Practice problems: a designed minibinder and a helix-turn-helix domain

The target is the helix-turn-helix type 11 domain-containing protein from Methylophilaceae, and the sequence used here may be one domain of it. Helix-turn-helix domains are best known for binding DNA. No laboratory measurement enters this document: every structure and every effect on binding is a computational prediction.

Target sequence: MVTKHDLMAVMVFHCGNRYGISAKQIAKQLDIPERRVRHLVTKCREDGIAICGHPSTGYFVAQTAAEMQETLDFLKDRALHSLKLASTLSKLPMADLIGQLHLRT

The binder is a 72-residue helical miniprotein. Each step tries one or more mutations on the current lead, which is at first the starting design.

Starting binder sequence: DIEEELYPGPEGRAGRREWMRLMEEMRVAIENRDKERMRELIAQMEEIARRTGAEAYNYQLQALRHVLEEQQ

The two are predicted to dock like this:
Amino acid sequence: MVTKHDLMAVMVFHCGNRYGISAKQIAKQLDIPERRVRHLVTKCREDGIAICGHPSTGYFVAQTAAEMQETLDFLKDRALHSLKLASTLSKLPMADLIGQLHLRT
Amino acid sequence: DIEEELYPGPEGRAGRREWMRLMEEMRVAIENRDKERMRELIAQMEEIARRTGAEAYNYQLQALRHVLEEQQ
């Protein structure tokens, strides 16, 4: 069974933004579906591993705080976009939706 | 040059060469699932990180420690 360990055994050889490996390439190497790769990346990030990039252009282990910040900004922008969509569909301001999340912090 | 920014000076360059050599040995240790060897290599790599102060190594070491942590 392919685990976070198997993903990280690949990722430790892909450090820096010039050495990224795509979700498709990882999936082929580990013989798993691409959606499983994205899931494992998410689990590693939840553990605090500095996996930067995104599935289509390539994942890499950070070499700098700047690379980490770029990835954090990307994740933040995705979260805000999702809240904007929820605001539109629900007819609620984003501030109200963010308020509903406050119990989790 | 990005390498000079990440690993500055003669000590940075020497540390980088040693790190890359240790990574080749790490590739073999991972392929062999040799946890004892992985621990030995990580200890040497931690010394390079302390000696050089290069922050890039800390990210890479965190990833390597995750590879080691799986039960055998």
């Amino acid at each position: 069974m392919v685990t976070k360990h198997d993903l990280m055994a690949v990722m430790v050889f892909h450090c820096g933004n010039r050495y990224g490996i795509s979700a498709k390439q990882i999936a082929k190497q580990l013989d798993i579906p691409e959606r499983r790769v994205r899931h494992l990346v998410t689990k590693c990030r939840e553990d605090g591993i500095a996996i930067c990039g995104h599935p289509s252009t390539g994942y890499f282990v950070a070499q700098t705080a700047a690379e980490m910040q770029e990835t954090l900004d990307f994740l933040k922008d995705r979260a805000l976009h999702s809240l904007k969509l929820a605001s539109t569909l629900s007819k609620l301001p984003m501030a109200d939706l963010i308020g509903q999340l406050h119990l989790r912090t | 040059d990005i390498e000079e920014e990440l690993y500055p000076g003669p000590e940075g360059r020497a540390g980088r060469r040693e790190w890359m050599r240790l990574m080749e040995e790490m590739r073999v240790a991972i392929e062999n699932r040799d946890k004892e060897r992985m621990r030995e290599l990580i200890a040497q790599m931690e010394e390079i990180a302390r000696r050089t102060g290069a922050e890039a190594y800390n990210y890479q070491l965190q990833a390597l420690r995750h590879v080691l942590e799986e039960q055998q």

The binder faces a mixed surface on the target. Helical residues supply nonpolar side chains (M8, A9, V12, F13, M68) and polar or charged ones (K4, H5, D6, D47). Loop residues G48, I49 and A50 line one part of the site, and V61, A62, Q63 and T64 another. For each problem, try to guess the outcome before reading the solution.

Problem: Step 1 makes the mutation Y7H in a binder loop, exchanging one aromatic ring for a smaller one. What happens to binding?

Solution: Predicted binding is essentially unchanged, so the starting design remains the current lead. Binder Y7 hydrogen-bonds to target Q63, while H7 makes no lasting contact with the target. Losing that bond without a penalty suggests that it contributes little here.

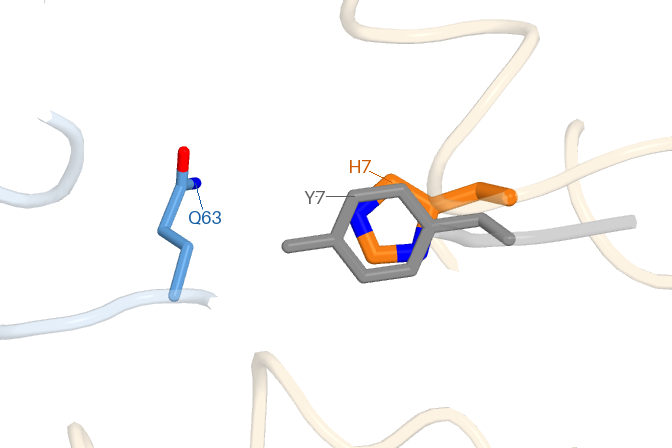
Close-up of Y7H, with the old side chain gray, the new one orange and target residue Q63 blue. These views use one predicted model apiece and draw its polar contacts as dashes; the text counts only contacts that most of the models share.

Problem: Step 2 makes the mutation A63E in binder helix 4, putting a long, charged side chain where a very small one was. Does the site accept it?

Solution: The mutation is predicted to impair binding severely, and the lead is kept. A63 sits lightly against target M8, V12 and I49. With E63, the prediction no longer settles on a reliable placement of the binder. A likely reason is that a bulky negative charge suits this close, nonpolar spot badly.

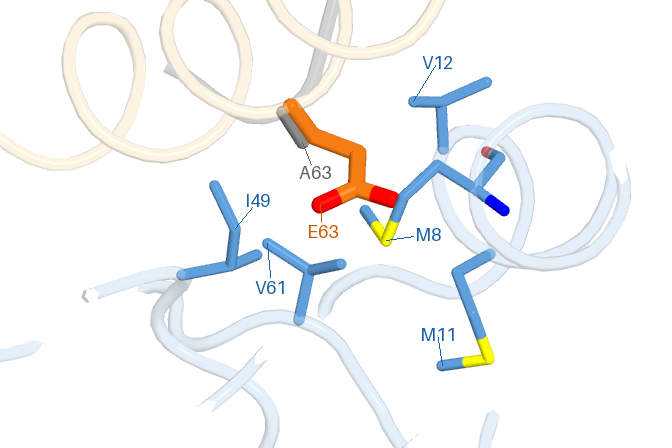
Close-up of A63E, the variant laid onto the earlier design's pose, with target residues M8, M11, V12, I49 and V61.

Problem: Step 3 makes the mutation Q71A in the loop after helix 4, trimming a polar side chain near the end of the binder. Is anything gained or lost?

Solution: Computed binding goes up, and Q71A is carried forward in the new current lead. Q71 has no lasting contact with the target, and A71 only grazes H5. Elsewhere, binder A63 now reaches V61, while V67 loses its contact with H5. These small shifts do not clearly explain the gain.

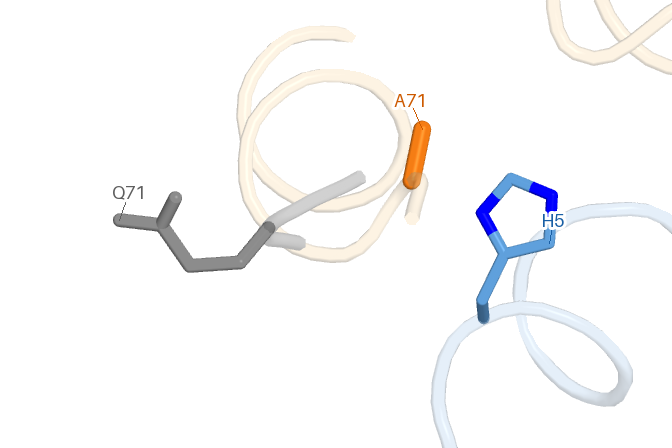
Close-up of Q71A, the old binder laid onto the new pose, with target residue H5.

Problem: Step 4 makes two mutations together, M23F/E70V. One enlarges a nonpolar side chain in helix 2, and the other replaces a charged side chain in helix 4 with a nonpolar one. What does the pair do?

Solution: The pair is predicted to destabilize the complex strongly, and neither mutation is kept. F23 holds the same neighbours as M23, V12 and F13. E70 forms a salt bridge with K4 and touches H5, though it also lies near D47, which shares its negative charge. V70 keeps only H5. The lost salt bridge may matter, but the two mutations cannot be judged separately.

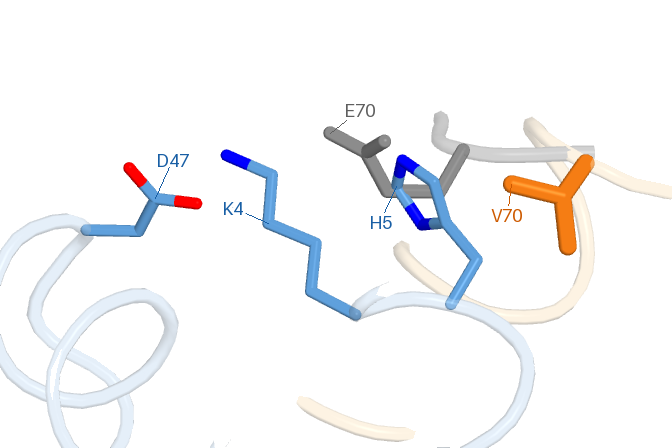
Close-up of E70V, with target residues K4, H5 and D47.

Problem: Step 5 makes the mutation L6V in helix 1, a change from one nonpolar side chain to a slightly smaller one. Is the difference noticeable?

Solution: L6V is expected to be a weaker binder, so L6 stays. L6 rests against Q63, whereas V6 makes only slight contact with T64. Binder E55 and A56 pick up new contacts around T64, A65 and Q63, but A63 loses V61. The shorter side chain probably fills this spot less well, and the new contacts do not make up for it.

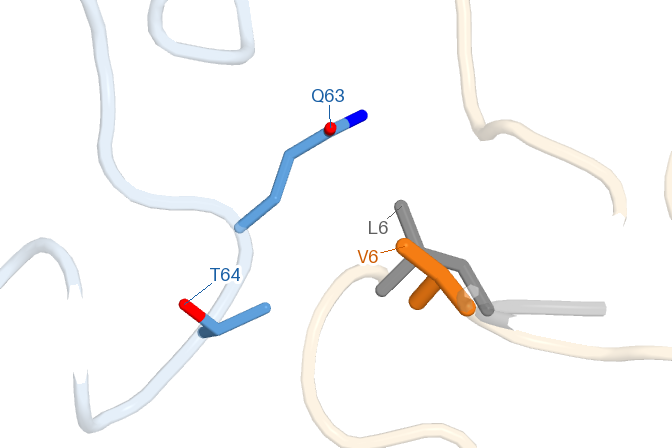
Close-up of L6V, with target residues Q63 and T64.

Problem: Step 6 makes the mutation Y59K in helix 4, trading an aromatic ring for a flexible, positively charged chain. How does the complex respond?

Solution: Computed binding goes down sharply, and the lead keeps Y59. The tyrosine lies against A50, A62, Q63 and T64; the lysine keeps only the two alanines. L6 also loses Q63, and A63 loses V61. Q60 gains a side-chain hydrogen bond to the backbone of V12, which does not rescue the design. The loss of the broad aromatic surface is a plausible cause.

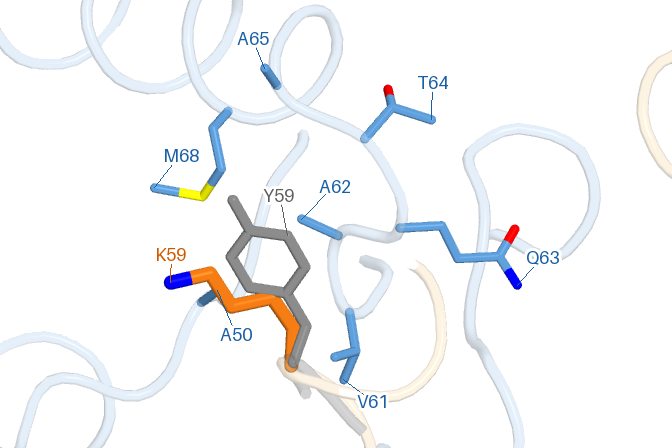
Close-up of Y59K, with target residues A50, V61, A62, Q63, T64, A65 and M68.

Problem: Step 7 makes two mutations in helix 4, E55I/H66K. One removes a negative charge and the other adds a positive one. Where does the balance fall?

Solution: Predicted binding stays about level, and neither mutation is carried forward. E55 has only a faint contact with A65, which I55 lacks. H66 touches K4, D47 and I49 and hydrogen-bonds to D47, while K66 keeps I49 alone. Y59, Q62 and A63 each lose a contact too, and Q60 gains a hydrogen bond to the backbone of V12. With so much lost, the contacts do not explain the level result.

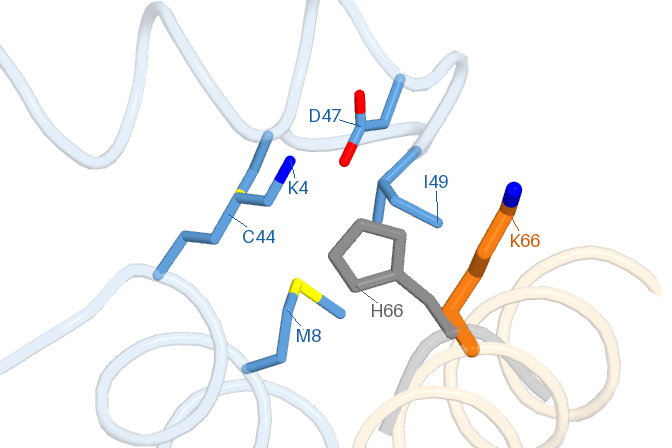
Close-up of H66K, with target residues K4, M8, C44, D47 and I49.

Problem: Step 8 makes the mutation Q60H in helix 4, exchanging a polar amide for a polar aromatic ring. Does the site tell them apart?

Solution: Predicted binding is stronger, and Q60H joins Q71A in the current lead. Both side chains lie against C15, but H60 also hydrogen-bonds to the backbone of V12. That added bond is a reasonable explanation, although Q60 forms it too in the models of steps 6 and 7.

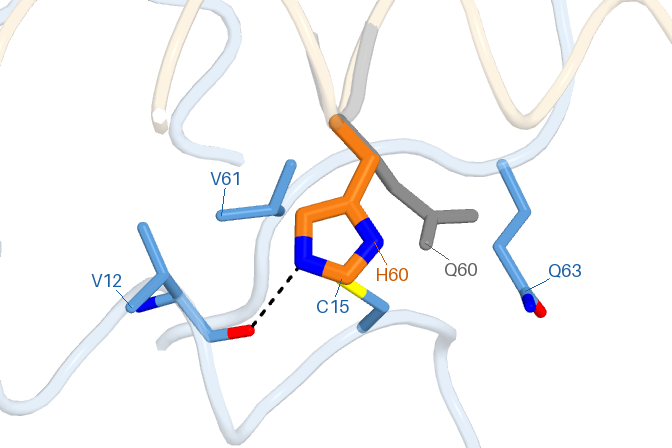
Close-up of Q60H, with target residues V12, C15, V61 and Q63.

Problem: Step 9 makes the mutation H66Y in helix 4, a move to a larger aromatic side chain. What does the extra size bring?

Solution: No real change in predicted binding appears, and the lead keeps H66. Y66 holds on to K4, M8, D47 and I49, including the hydrogen bond to D47, and adds H5 and C44. However, the backbone of V67 loses its hydrogen bond to H5, and E70 loses its salt bridge with K4. The gains and losses may roughly cancel.

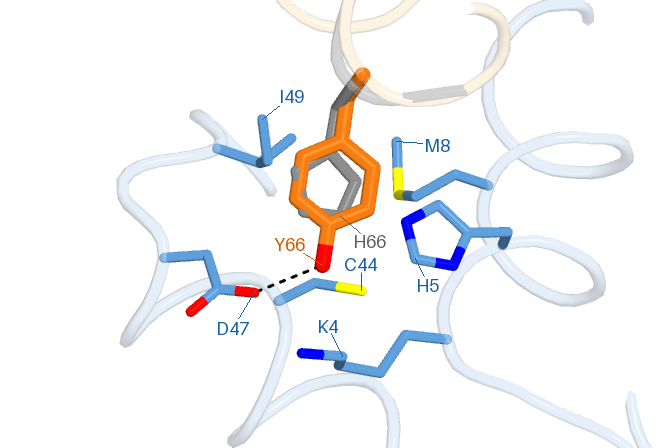
Close-up of H66Y, with target residues K4, H5, M8, C44, D47 and I49.

Problem: Step 10 makes H66Y again, this time paired with a second helix 4 mutation, as H66Y/E70Q. The added change removes a negative charge but keeps a polar side chain of similar size. Does the pair behave differently?

Solution: The pair is predicted to improve binding, and both mutations enter the current lead beside Q71A and Q60H. Y66 gains C44 and keeps the contacts of H66, including the hydrogen bond to D47. Q70 still touches H5, without the salt bridge to K4 but also without a negative charge near D47. Since H66Y alone changes little, E70Q seems to help beside Y66, perhaps by easing that repulsion. E70Q alone is not tested.

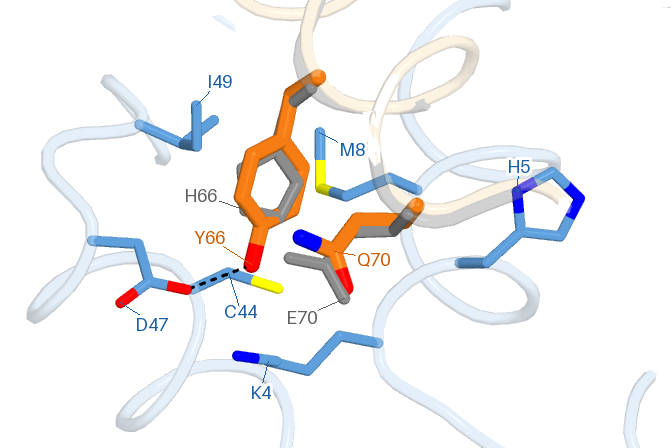
Close-up of H66Y/E70Q, with target residues K4, H5, M8, C44, D47 and I49.

Problem: Step 11 makes the mutation A71K in the loop after helix 4, returning to this position with a long, positively charged side chain. Is it tolerated?

Solution: A71K is predicted to destabilize the complex, and A71 stays. Both residues make the same slight contact with H5, so the contacts do not explain the drop.

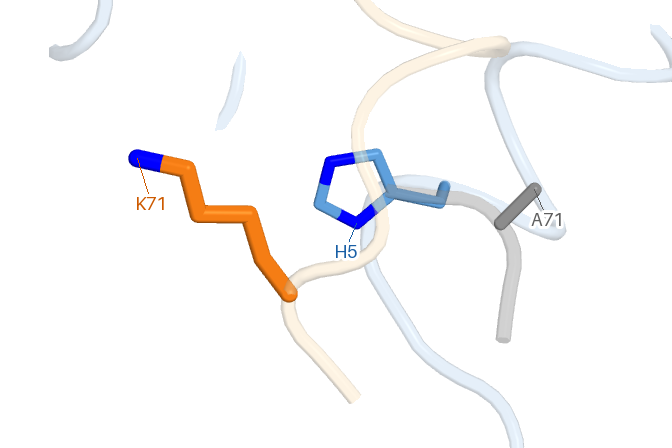
Close-up of A71K, the old binder laid onto the new pose, with target residue H5.

Problem: Step 12 makes the mutation Y66V in helix 4, replacing a polar aromatic side chain with a small nonpolar one. How much depends on the ring?

Solution: Predicted binding is far weaker, and the lead keeps Y66. V66 retains only I49, giving up K4, M8, C44 and D47 along with the hydrogen bond to D47. Y7 also loses its bond to Q63, a loss that costs nothing in step 1. The valine is probably too small, and too nonpolar, to do the tyrosine's work.

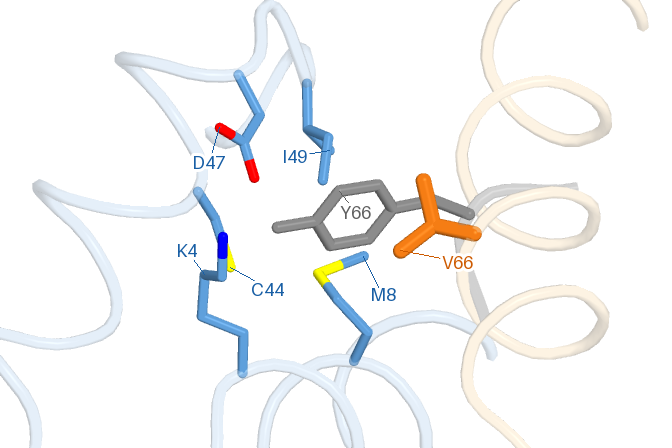
Close-up of Y66V, with target residues K4, M8, C44, D47 and I49.

Problem: Step 13 makes the mutation A56S in helix 4, adding one small hydroxyl group. Does it matter?

Solution: The variant is expected to bind about as well as the lead, which stays as it is. A56 lightly touches Q63; S56 sits more firmly against it and hydrogen-bonds to its backbone. The extra bond brings no predicted benefit, and the contacts do not show why.

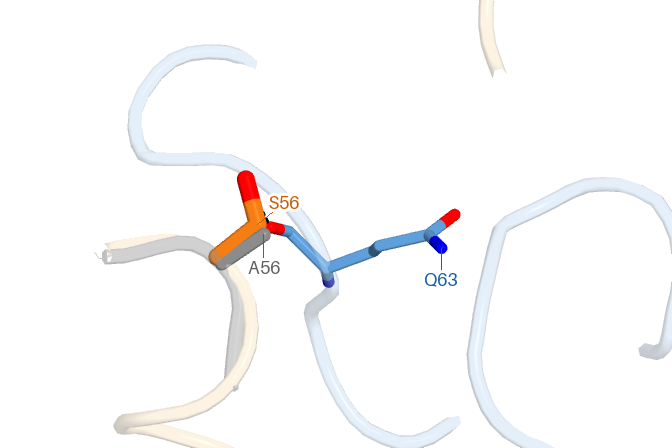
Close-up of A56S, with target residue Q63.

Problem: Step 14 makes the mutation M23V in helix 2, shortening a nonpolar side chain. Is nonpolar character enough?

Solution: Computed binding goes down, so M23 remains. M23 touches both V12 and F13, but V23 reaches only F13. L6 loses T64, while the side chain of Q62 gains a hydrogen bond to the backbone of A50. The likely problem is reach: valine is nonpolar but smaller.

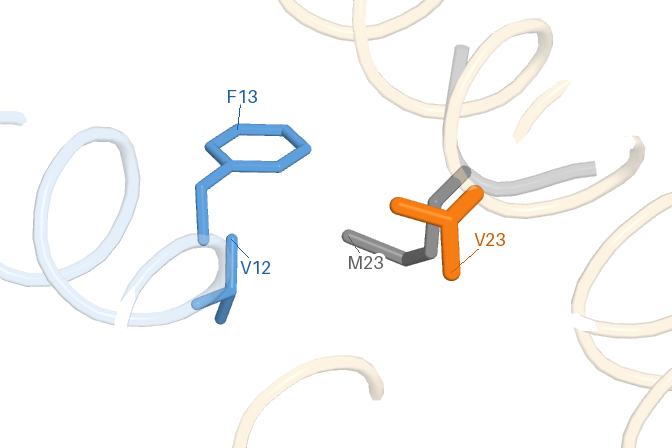
Close-up of M23V, with target residues V12 and F13.

Problem: Step 15 makes the mutation I30E in helix 2, exchanging a nonpolar side chain for a negatively charged one. Can new polar contacts pay for the change?

Solution: The mutation is predicted to impair binding greatly, and I30 is kept. I30 rests against F13. E30 leaves it, touching A9 and hydrogen-bonding to H5 instead, and L6 loses T64. A charge probably suits this nonpolar neighbourhood poorly, even with a new hydrogen bond.

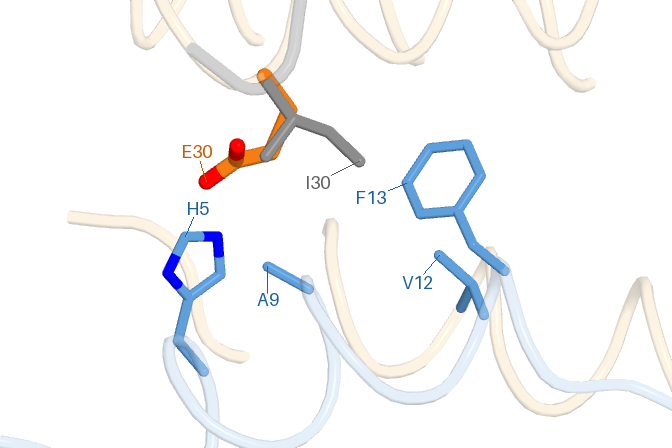
Close-up of I30E, with target residues H5, A9, V12 and F13.

Problem: Step 16 makes the mutation M23N in helix 2, testing a polar side chain at a position already seen. What follows?

Solution: M23N is expected to be a weaker binder, and the lead does not change. Like V23, N23 keeps F13 but loses V12, and L6 again loses T64. Asparagine is both shorter and more polar than methionine, and either could plausibly hurt beside V12 and F13.

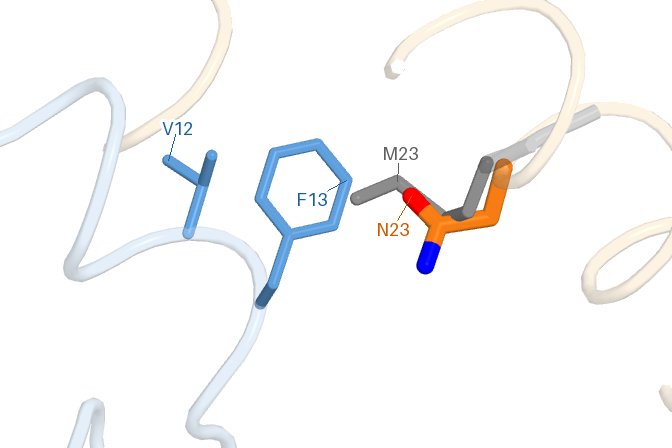
Close-up of M23N, with target residues V12 and F13.

Problem: Step 17 makes the mutation Q62M in helix 4, replacing a polar side chain with a nonpolar one of similar length. Which does the target prefer?

Solution: Predicted binding is weaker, so Q62 stays. Q62 hydrogen-bonds to the backbone of G48 and rests against I49. M62 cannot replace that bond and only brushes both residues. Y7 loses its bond to Q63 as well. The lost bond to G48 is the likeliest reason.

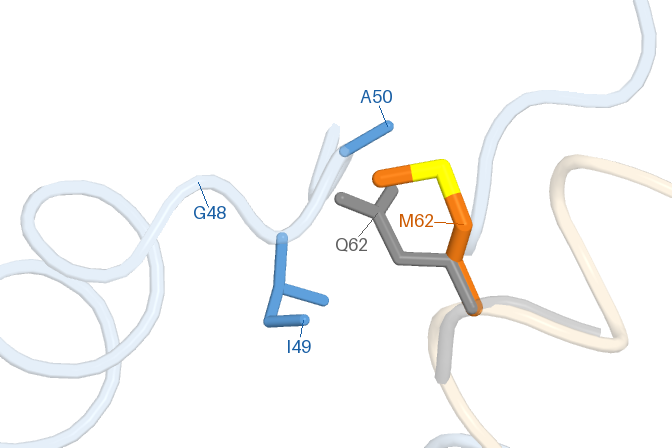
Close-up of Q62M, with target residues G48, I49 and A50.

Problem: Step 18 makes two mutations in helix 4, H60Y/Q70M, one to a larger aromatic ring and one to a nonpolar chain. What is their joint effect?

Solution: Together they are predicted to destabilize the complex strongly, and both are dropped. Y60 keeps C15 and gains contact and a hydrogen bond with Q63, but loses the bond to the backbone of V12. M70 keeps H5 and adds K4 and M8. I30 gains A9, while L6, Y7 and A63 lose contacts with T64, Q63 and V61. The missing V12 bond may contribute, but the pair cannot be untangled.

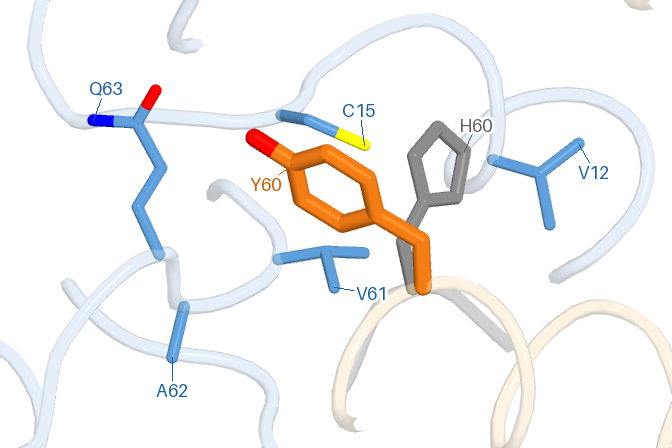
Close-up of H60Y, with target residues V12, C15, V61, A62 and Q63.

Problem: Step 19 makes the mutation R27V in helix 2, replacing a long, charged side chain with a short nonpolar one. Does F13 favour the swap?

Solution: Computed binding goes down, and R27 stays in the lead. Both side chains touch F13, though L6 loses T64. Valine's smaller size may give F13 less cover, so matching nonpolar with nonpolar is not enough here.

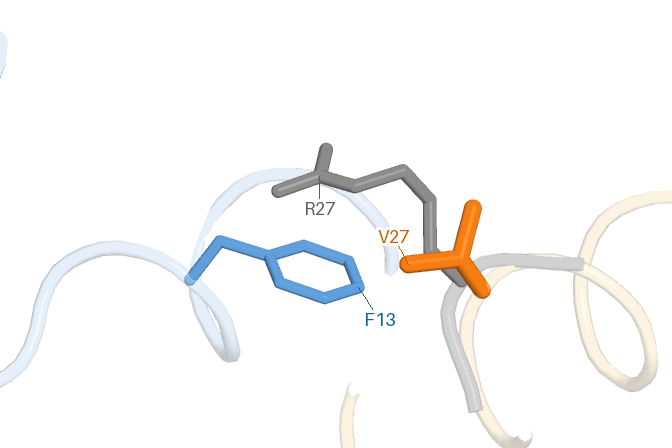
Close-up of R27V, with target residue F13.

The best design overall is therefore the lead from step 10, carrying Q60H/H66Y/E70Q/Q71A. It is predicted to bind far more strongly than the starting design, and its modelled interface is a confident one.

Final binder sequence: DIEEELYPGPEGRAGRREWMRLMEEMRVAIENRDKERMRELIAQMEEIARRTGAEAYNYHLQALRYVLEQAQ

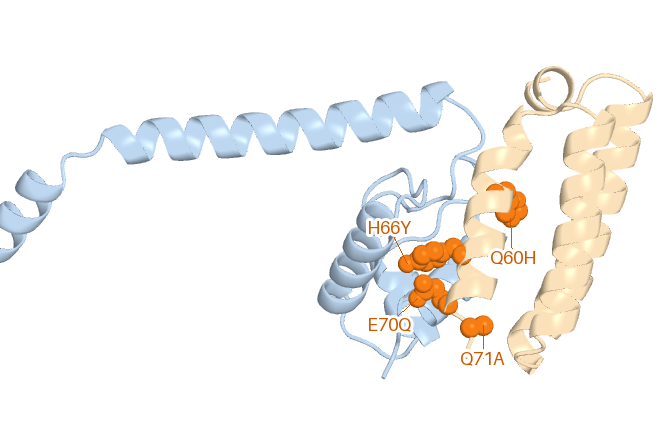
The whole final complex, with the target pale blue, the binder pale orange and the side chains that differ from the start shown as orange spheres.

What does this target want from a binder? Around V12 and F13, the predictions favor helix 2 with M23, R27 and I30. Position 23 wants a long nonpolar side chain, since valine and asparagine both lose ground; phenylalanine is unresolved because it is tried only in a pair. Position 30 should stay nonpolar, and R27 is preferred to valine. In helix 1, leucine is favored over valine at position 6, near Q63 and T64.

Helix 4 carries much of the rest. Y59 is strongly preferred to lysine against A50 and A62. H60 is favored beside C15 and the backbone of V12, with tyrosine unresolved. Q62 should stay polar to bond to the backbone of G48, and the one large, charged residue tried at the small A63 does severe harm. Position 66 favors a large side chain that can also hydrogen-bond to D47. Tyrosine shows its benefit together with Q70, and valine is far worse, though lysine, paired with E55I, is neutral. At position 70, neutral, polar glutamine looks best beside Y66; valine and methionine appear only in failing pairs. Alanine is favored over glutamine and lysine at position 71.

Positions 7 and 56 look tolerant of the changes tried. Overall, the predictions favor avoiding charge in the nonpolar patches, avoiding shortened side chains where reach matters, and not counting on one new hydrogen bond to repay lost contacts.